# Side-chain recognition between a minibinder and a HEAT repeat protein

The starting design was a helical minibinder of 89 residues that sat with its third and fourth helices against a largely helical surface. Its target was a HEAT repeat-containing protein from Lentzea jiangxiensis, of which the sequence here may be a single domain. All structures and changes in binding described below were predicted, not measured.

Target sequence: MDGDIDNPRLLENSLAQAPADTFRHDLLALAVSRSPSIRAFAAHCWTQIGDSEEGIGRRLASDPAGVVRLALAHGLTSTAKTGIDDIRRILRDDCRFSVRAAVQQSDQRC

Starting design: MRRRRIRRLIRRLRRAMREFGPEEVARRILKILEAYKGENEERNRLAEIMKRFVRSVVEEAKRTGDEEQLREKLEAVIDLLKLLERYPD

Computed backbone of the complex, before any changes:
């Protein structure tokens, strides 16, 4: 009732109610943060966990902030994920040279 | 006890950012993250990922010379230290 109508208290309660696999739940919240630096951290996190949803990665690969897309590209260098060719393709076509260069590094075999 | 310690550490890190700059803050963040090793595997994993991120942004700043970007990313990490409280031992 109180605080559930208008604000982050509801989001905070939602995050707290899912203790199993809390880290993946927190990742979702970080990925939609208004702070580009927090979203950049979320992009890095996403590349470091093996079973997270590809939809989060695709959203971050199309993020309007270049620092987010760059963080994602850097994380792909050491990623354990498979099945991410769509995300690599998005980043290869990025308008920033630094993002394109970072994803080429992660490709290694290209 | 540990819950309130993080809030004090955040204040100290923000002061250190003003007084000593982002490279010293990165060093202190890494030290704090090492202290959070324990029995909770999700917390240990989060701390390791945070450490890798901090190292990555420091290396990028060395290549680019962009200290303002380093500062902004480290300030985000300082705020994110609160996440460690969500993963109790």
């Amino acid at each position: 009732m109180d605080g559930d109508i208008d604000n982050p208290r509801l989001l905070e309660n939602s995050l707290a109610q899912a203790p199993a696999d809390t880290f993946r739940h927190d990742l979702l919240a970080l990925a939609v943060s208004r702070s580009p630096s927090i979203r950049a951290f979320a992009a890095h996190c996403w590349t470091q966990i093996g079973d997270s949803e590809e939809g989060i990665g695709r959203r971050l690969a199309s993020d309007p902030a270049g620092v987010v897309r760059l963080a994602l590209a850097h994380g792909l260098t050491s990623t354990a994920k498979t099945g991410i060719d769509d995300i690599r393709r998005i980043l290869r076509d990025d308008c920033r040279f630094s993002v394109r260069a970072a994803v080429q590094q992660s490709d290694q075999r290209c | 006890m540990r819950r309130r310690r993080i809030r004090r550490l955040i204040r100290r890190l923000r002061r250190a950012m003003r007084e000593f700059g982002p490279e010293e803050v990165a060093r202190r963040i890494l030290k704090i993250l090492e202290a959070y090793k324990g029995e909770n595997e999700e917390r240990n994993r989060l701390a390791e990922i945070m450490k890798r991120f901090v190292r990555s942004v420091v290396e990028e700043a060395k290549r680019t010379g962009d200290e303002e970007q380093l500062r902004e990313k480290l300030e985000a990490v300082i705020d994110l230290l609160k996440l460690l409280e969500r993963y109790p031992d």

The interface centred on target F41, which was surrounded by binder L46, I49, M50 and F53 from helix 3 and L80 from helix 4. To one side, binder L83, R86 and Y87 gathered around target D26. Elsewhere, binder A76 rested against target S37, binder R52 hydrogen-bonded to target Q48, and binder E42 lay near the like charge of target D21.

Each trial made one change to the current lead, meaning the best design so far, and was judged against it.

## 1. A76S

A76S, in helix 4, reduced predicted binding and was not kept. The alanine had rested against target S37, whereas the serine variant could not be placed reliably on the target. Serine adds polarity and favors a helix less than alanine does, and either property may have contributed.

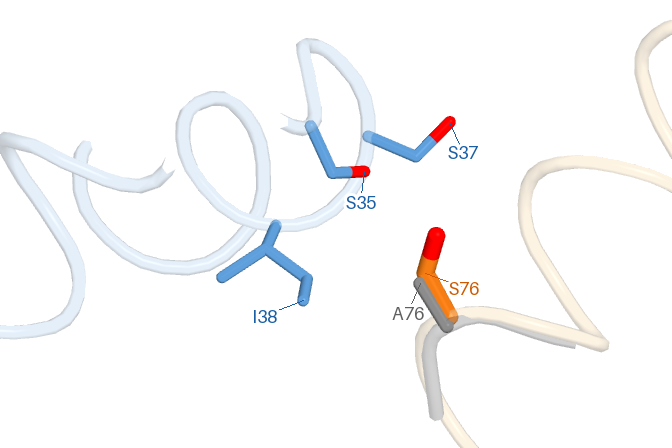
A76S laid onto the earlier design's pose, with the old side chain gray, the new one orange, and target S35, S37 and I38 blue. These views use one predicted model apiece and draw its polar contacts as dashes; the description keeps to bonds found in a majority of the models.

## 2. Y87T

With Y87T, in the loop after helix 4, the design was expected to be a weaker binder, and tyrosine stayed. It had contacted target T22 and F23 while hydrogen-bonding to the F23 backbone and to D26. The variant's binding mode was uncertain, but threonine was plausibly too short to reach the same partners.

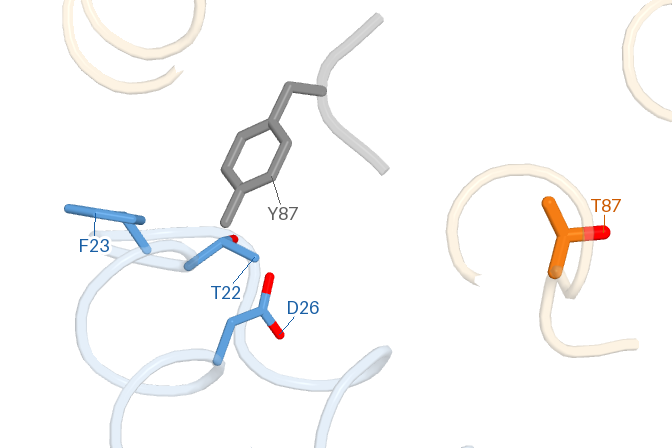
Y87T superimposed on the earlier design's pose, beside target T22, F23 and D26.

## 3. A76H

Predicted binding was reduced by A76H, which was set aside. No dependable arrangement of the complex emerged to show what replaced alanine's contact with target S37. An imidazole ring may have needed more room than the site offered.

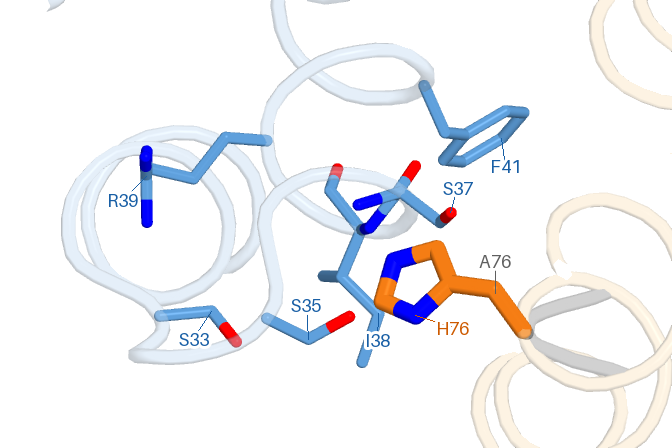
A76H overlaid on the earlier design's pose, near target S37, I38 and F41.

## 4. Y87F

Y87F reduced predicted binding, leaving the current lead as it was. Phenylalanine preserved the ring that had lain against target T22 and F23 but lacked the hydroxyl, and the variant's placement was unreliable. Together with Y87T, this suggested that the position needed a polar group on a long side chain, perhaps to reach target D26.

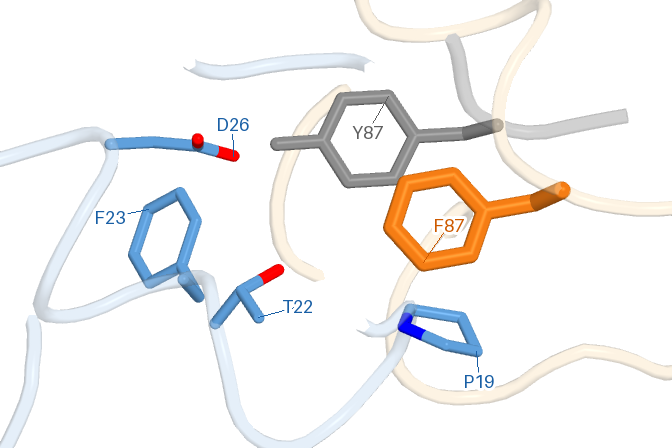
Y87F with target P19, T22, F23 and D26.

## 5. F53Q

The helix 3 change F53Q was expected to give a weaker binder and was dropped. The phenyl ring had covered target A40, F41 and H44 at the heart of the interface. The glutamine variant had no trustworthy pose, but a flexible, polar amide was probably a poor match for this largely aromatic patch.

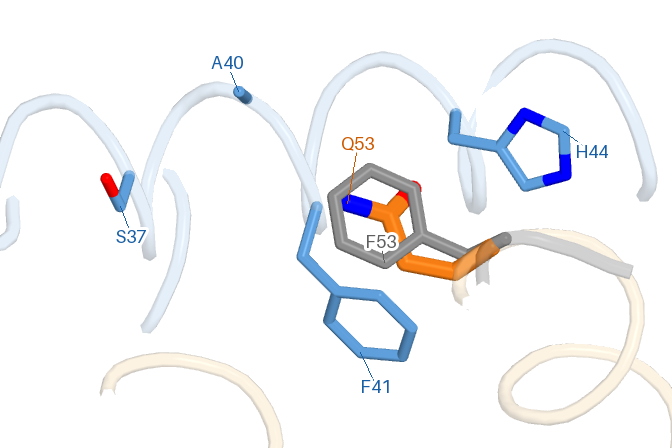
F53Q laid onto the earlier design's pose, facing target S37, A40, F41 and H44.

## 6. L80M

After L80M, in helix 4, predicted binding was reduced, so leucine was retained. It had nestled against target L30, I38 and F41, while the variant's position remained in doubt. Since methionine is also hydrophobic, leucine's branched shape may have mattered as well as its nonpolar character.

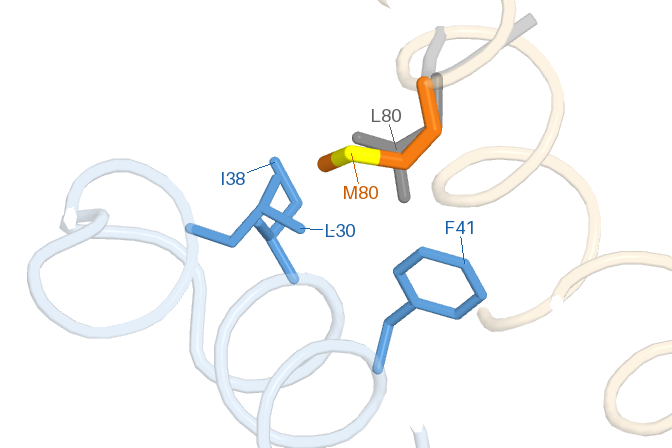
L80M against target L30, I38 and F41.

## 7. L80A

L80A reduced predicted binding, and the starting design remained the current lead. Again the complex could not be modelled with confidence. A methyl group would presumably have left a gap where leucine had met target L30, I38 and F41.

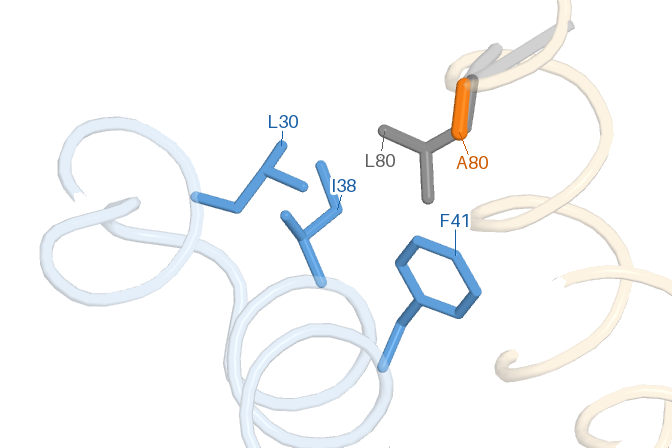
L80A superimposed on the earlier design's pose, with target L30, I38 and F41.

## 8. R52E

R52E, a charge reversal in helix 3, greatly improved predicted binding and was carried forward. Arginine had hydrogen-bonded to target Q48, whereas glutamate only brushed target H44 and Q48, so the contacts did not explain the gain. Glutamate may have eased charge repulsion within the arginine-rich binder.

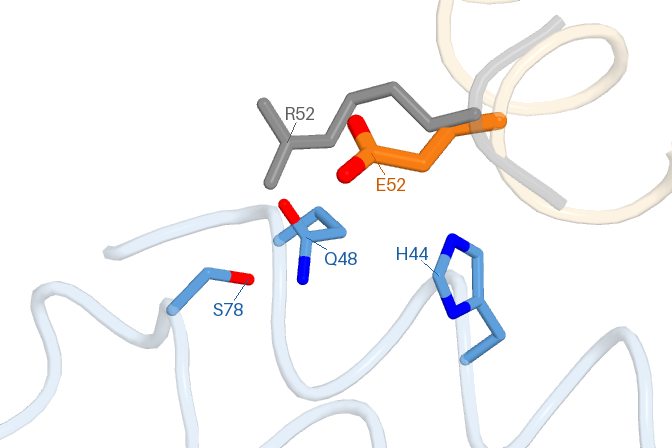
R52E near target H44, Q48 and S78.

## 9. M50I

With M50I, in helix 3, the design was expected to be a much weaker binder, and the change was discarded. Methionine had leaned on target F41, but the variant found no convincing placement. Isoleucine is shorter and branches next to the backbone, which may have kept it from meeting the ring in the same way.

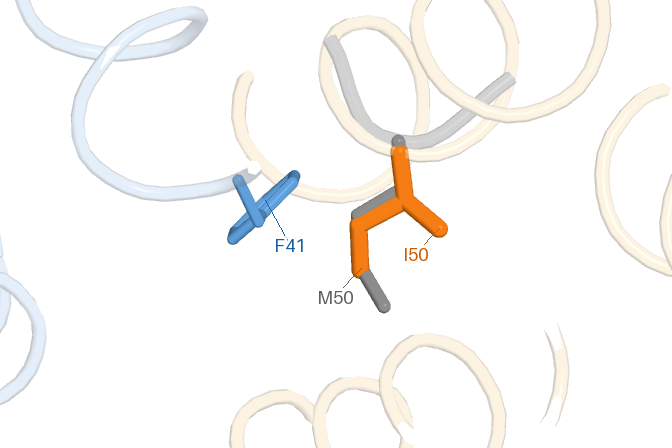
M50I overlaid on the earlier design's pose, beside target F41.

## 10. M50V

M50V sharply reduced predicted binding, so methionine stayed. The modelled complex was too uncertain to show what became of the contact with target F41. The similar results for valine and isoleucine suggested a need for methionine's reach and flexibility.

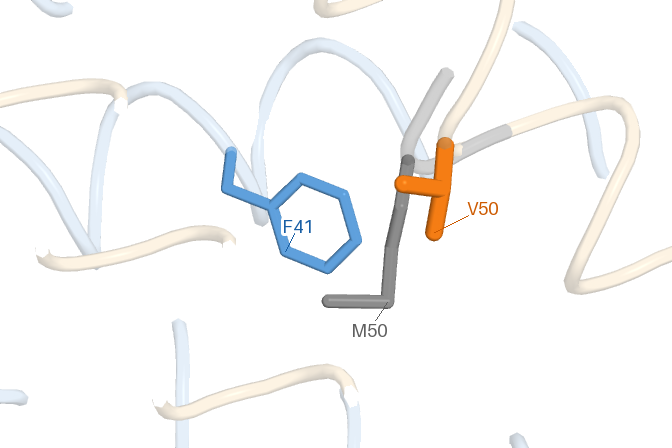
M50V next to target F41.

## 11. S56Y

Predicted binding was greatly improved by S56Y, in helix 3, and this variant became the current lead. Serine had made no lasting contact with the target. Tyrosine lay against target A71 and H74 and hydrogen-bonded to the A71 backbone, apparently supplying both the length to cross the gap and a ring to bury there.

Elsewhere, binder L46 lost contact with target F41, and binder I49 with target F23. Binder E42 also no longer sat close to target D21, so relief of that repulsion may have helped.

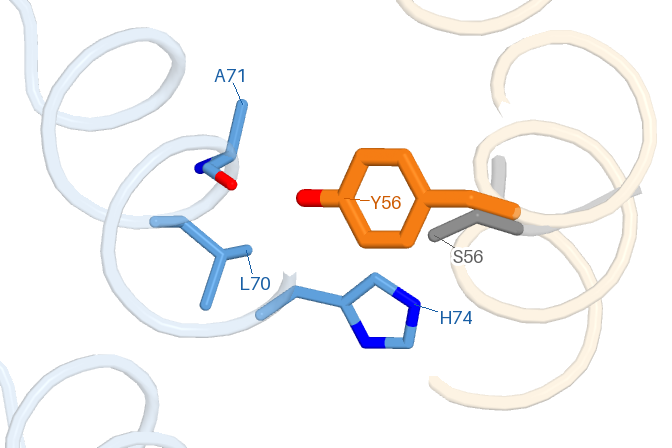
S56Y with target L70, A71 and H74.

## 12. Y87R

Y87R left predicted binding essentially unchanged and was not adopted. In the current lead, tyrosine touched target F23 and hydrogen-bonded to target D26. Arginine kept the former contact and turned the latter into a salt bridge, while binder I49 gained a backbone hydrogen bond to target H44. This fitted a preference for a long side chain with a polar tip, although threonine and phenylalanine had been tested in an earlier design.

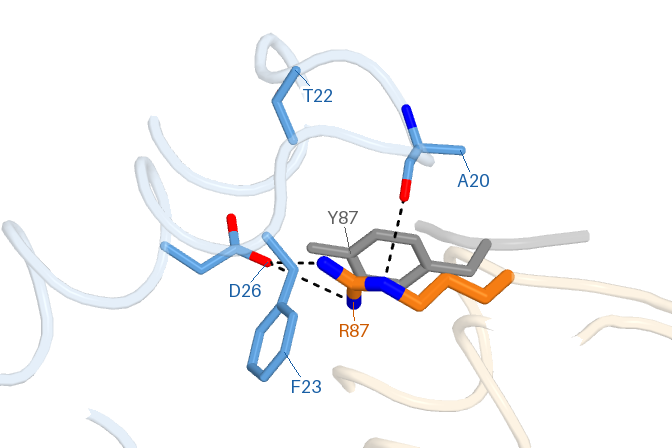
Y87R beside target A20, T22, F23 and D26.

## 13. L83R

The helix 4 change L83R was expected to give a far weaker binder and was rejected. Leucine had fitted against target L15 and D26, whereas arginine formed a salt bridge with D26 and gave up L15. Binder R86 also lost its contact with target L15, though binder L80 gained one with target L30. The new ion pair apparently did not repay the loss of nonpolar packing and the cost of drawing a charge out of water.

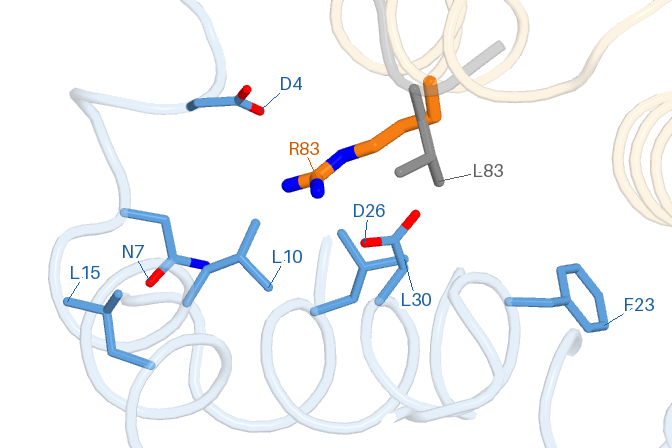
L83R among target L15, F23, D26 and L30.

## 14. R45Q

Predicted binding was about the same with R45Q, in helix 3, and arginine was retained. Its hydrogen bond to the backbone of target Q48 gave way to glancing contacts between glutamine and target Q48 and I49. That bond probably contributed little, as is common where water can take the place of a polar partner.

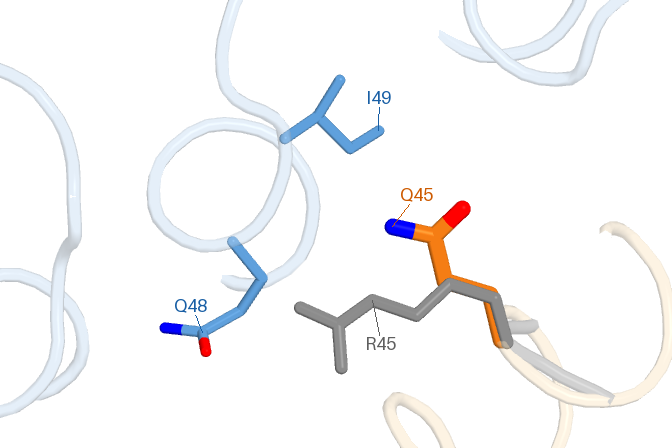
R45Q next to target Q48 and I49.

## 15. A76L

A76L greatly reduced predicted binding and was not kept. Leucine maintained the contact with target S37 and reached target P8, and binder E42 came against target T22. However, binder F53 parted from target A40, binder K73 parted from target V67, and binder R45 lost its hydrogen bond to the target Q48 backbone. The larger side chain may have acted as a wedge, adding local contact while unsettling the wider fit.

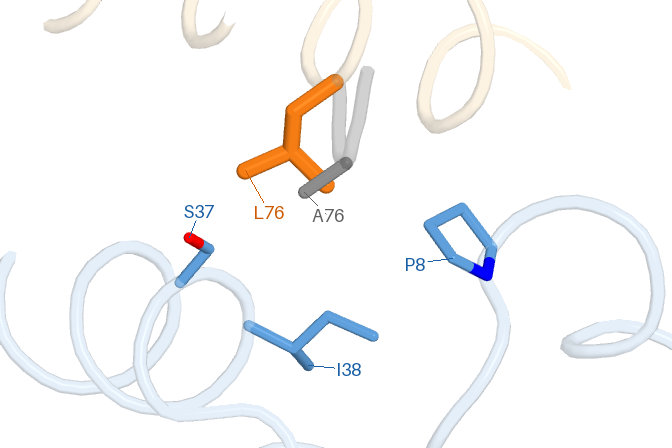
A76L with target P8, S37 and I38.

## 16. K73H

With K73H, in helix 4, the design was expected to be a stronger binder, and it became the current lead. Histidine preserved lysine's contacts with target S37 and V67 and added a hydrogen bond to S37. A compact ring able both to pack and to hydrogen-bond seemed well suited to a site between a hydroxyl and a nonpolar side chain.

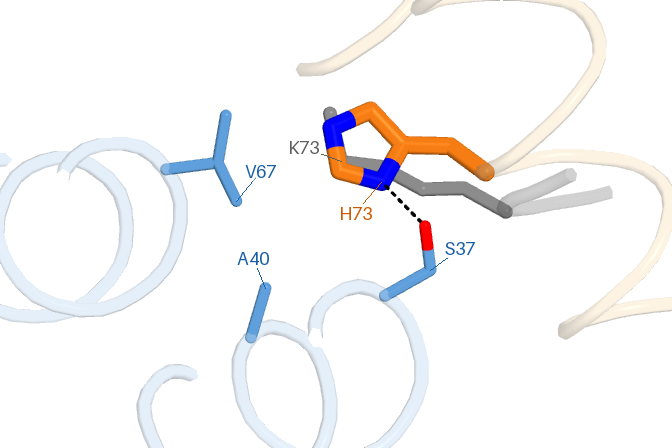
K73H near target S37, A40 and V67.

## 17. A76L with H73 present

Repeated in the new current lead, A76L reduced predicted binding, and alanine stayed. Leucine touched target P8 and I38 as well as S37. Binder E72 gained a hydrogen bond to target S37, and binder F53 a backbone hydrogen bond to target H44.

Against this, binder H73 lost its hydrogen bond to target S37, binder F53 and Q69 lost contact with target A40 and V67 respectively, and binder R14 approached the like charge of target R9. Extra bulk here again appeared to disturb how the helices were seated.

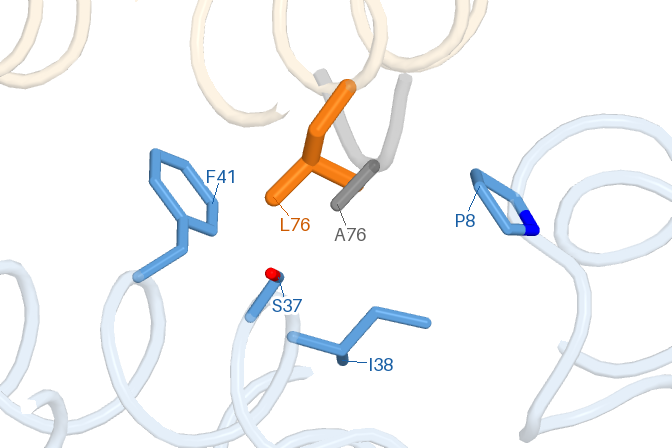
A76L beside target P8, S37, I38 and F41.

## 18. K82Y

K82Y, in helix 4, left predicted binding effectively unchanged and was not carried forward. Lysine had no consistent partner on the target, while tyrosine lay against target E12 and hydrogen-bonded to it. Binder D79 also met target P8, and binder R86 gained a hydrogen bond to the target P19 backbone. The contacts did not reveal why these additions brought no benefit.

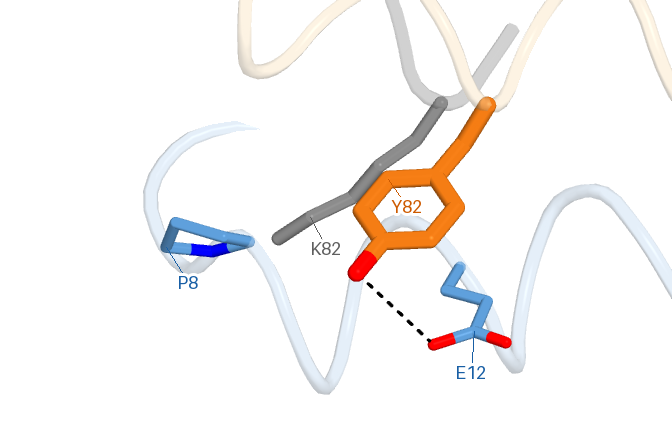
K82Y with target P8 and E12.

## The final design and what the target favored

The best design overall carried R52E+S56Y+K73H. It had a confidently modelled interface and was expected to be a much stronger binder than the starting design.

Final design: MRRRRIRRLIRRLRRAMREFGPEEVARRILKILEAYKGENEERNRLAEIMKEFVRYVVEEAKRTGDEEQLREHLEAVIDLLKLLERYPD

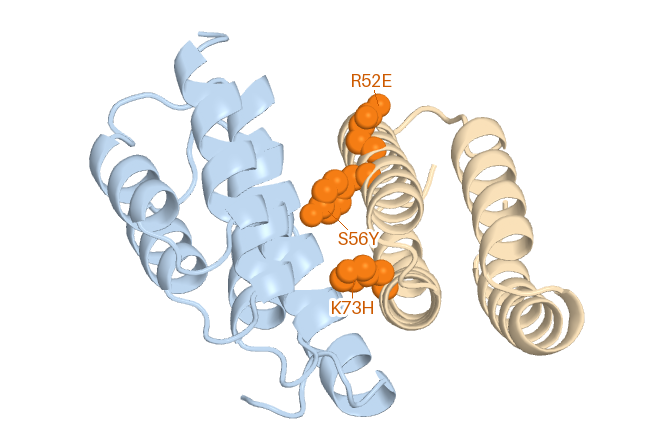
The whole final complex, with the target pale blue, the binder pale orange, and the side chains of R52E+S56Y+K73H as orange spheres.

The predictions favored a closely fitted hydrophobic core around target F41, built from binder I49, a long and flexible M50, an aromatic F53 and a branched L80. Beyond it, they favored tyrosine at binder position 56 to reach target A71 and H74, and histidine at position 73 to meet target S37 and V67. Glutamate was preferred to arginine at binder position 52, for reasons the contacts left open.

Near target L15 and D26, the favored arrangement paired a nonpolar binder L83 with a salt bridge from binder R86. Binder position 87 seemed to prefer a long side chain with a polar tip, tyrosine or arginine, although in the final model Y87 only rested against target T22.

On the binder, the predictions argued against anything larger than alanine at position 76, beta-branched residues at 50, a polar replacement at 53, a smaller or unbranched side chain at 80, and a positive charge at 83. Added contacts were not enough in themselves, and they fared worst when they came at the expense of existing nonpolar packing.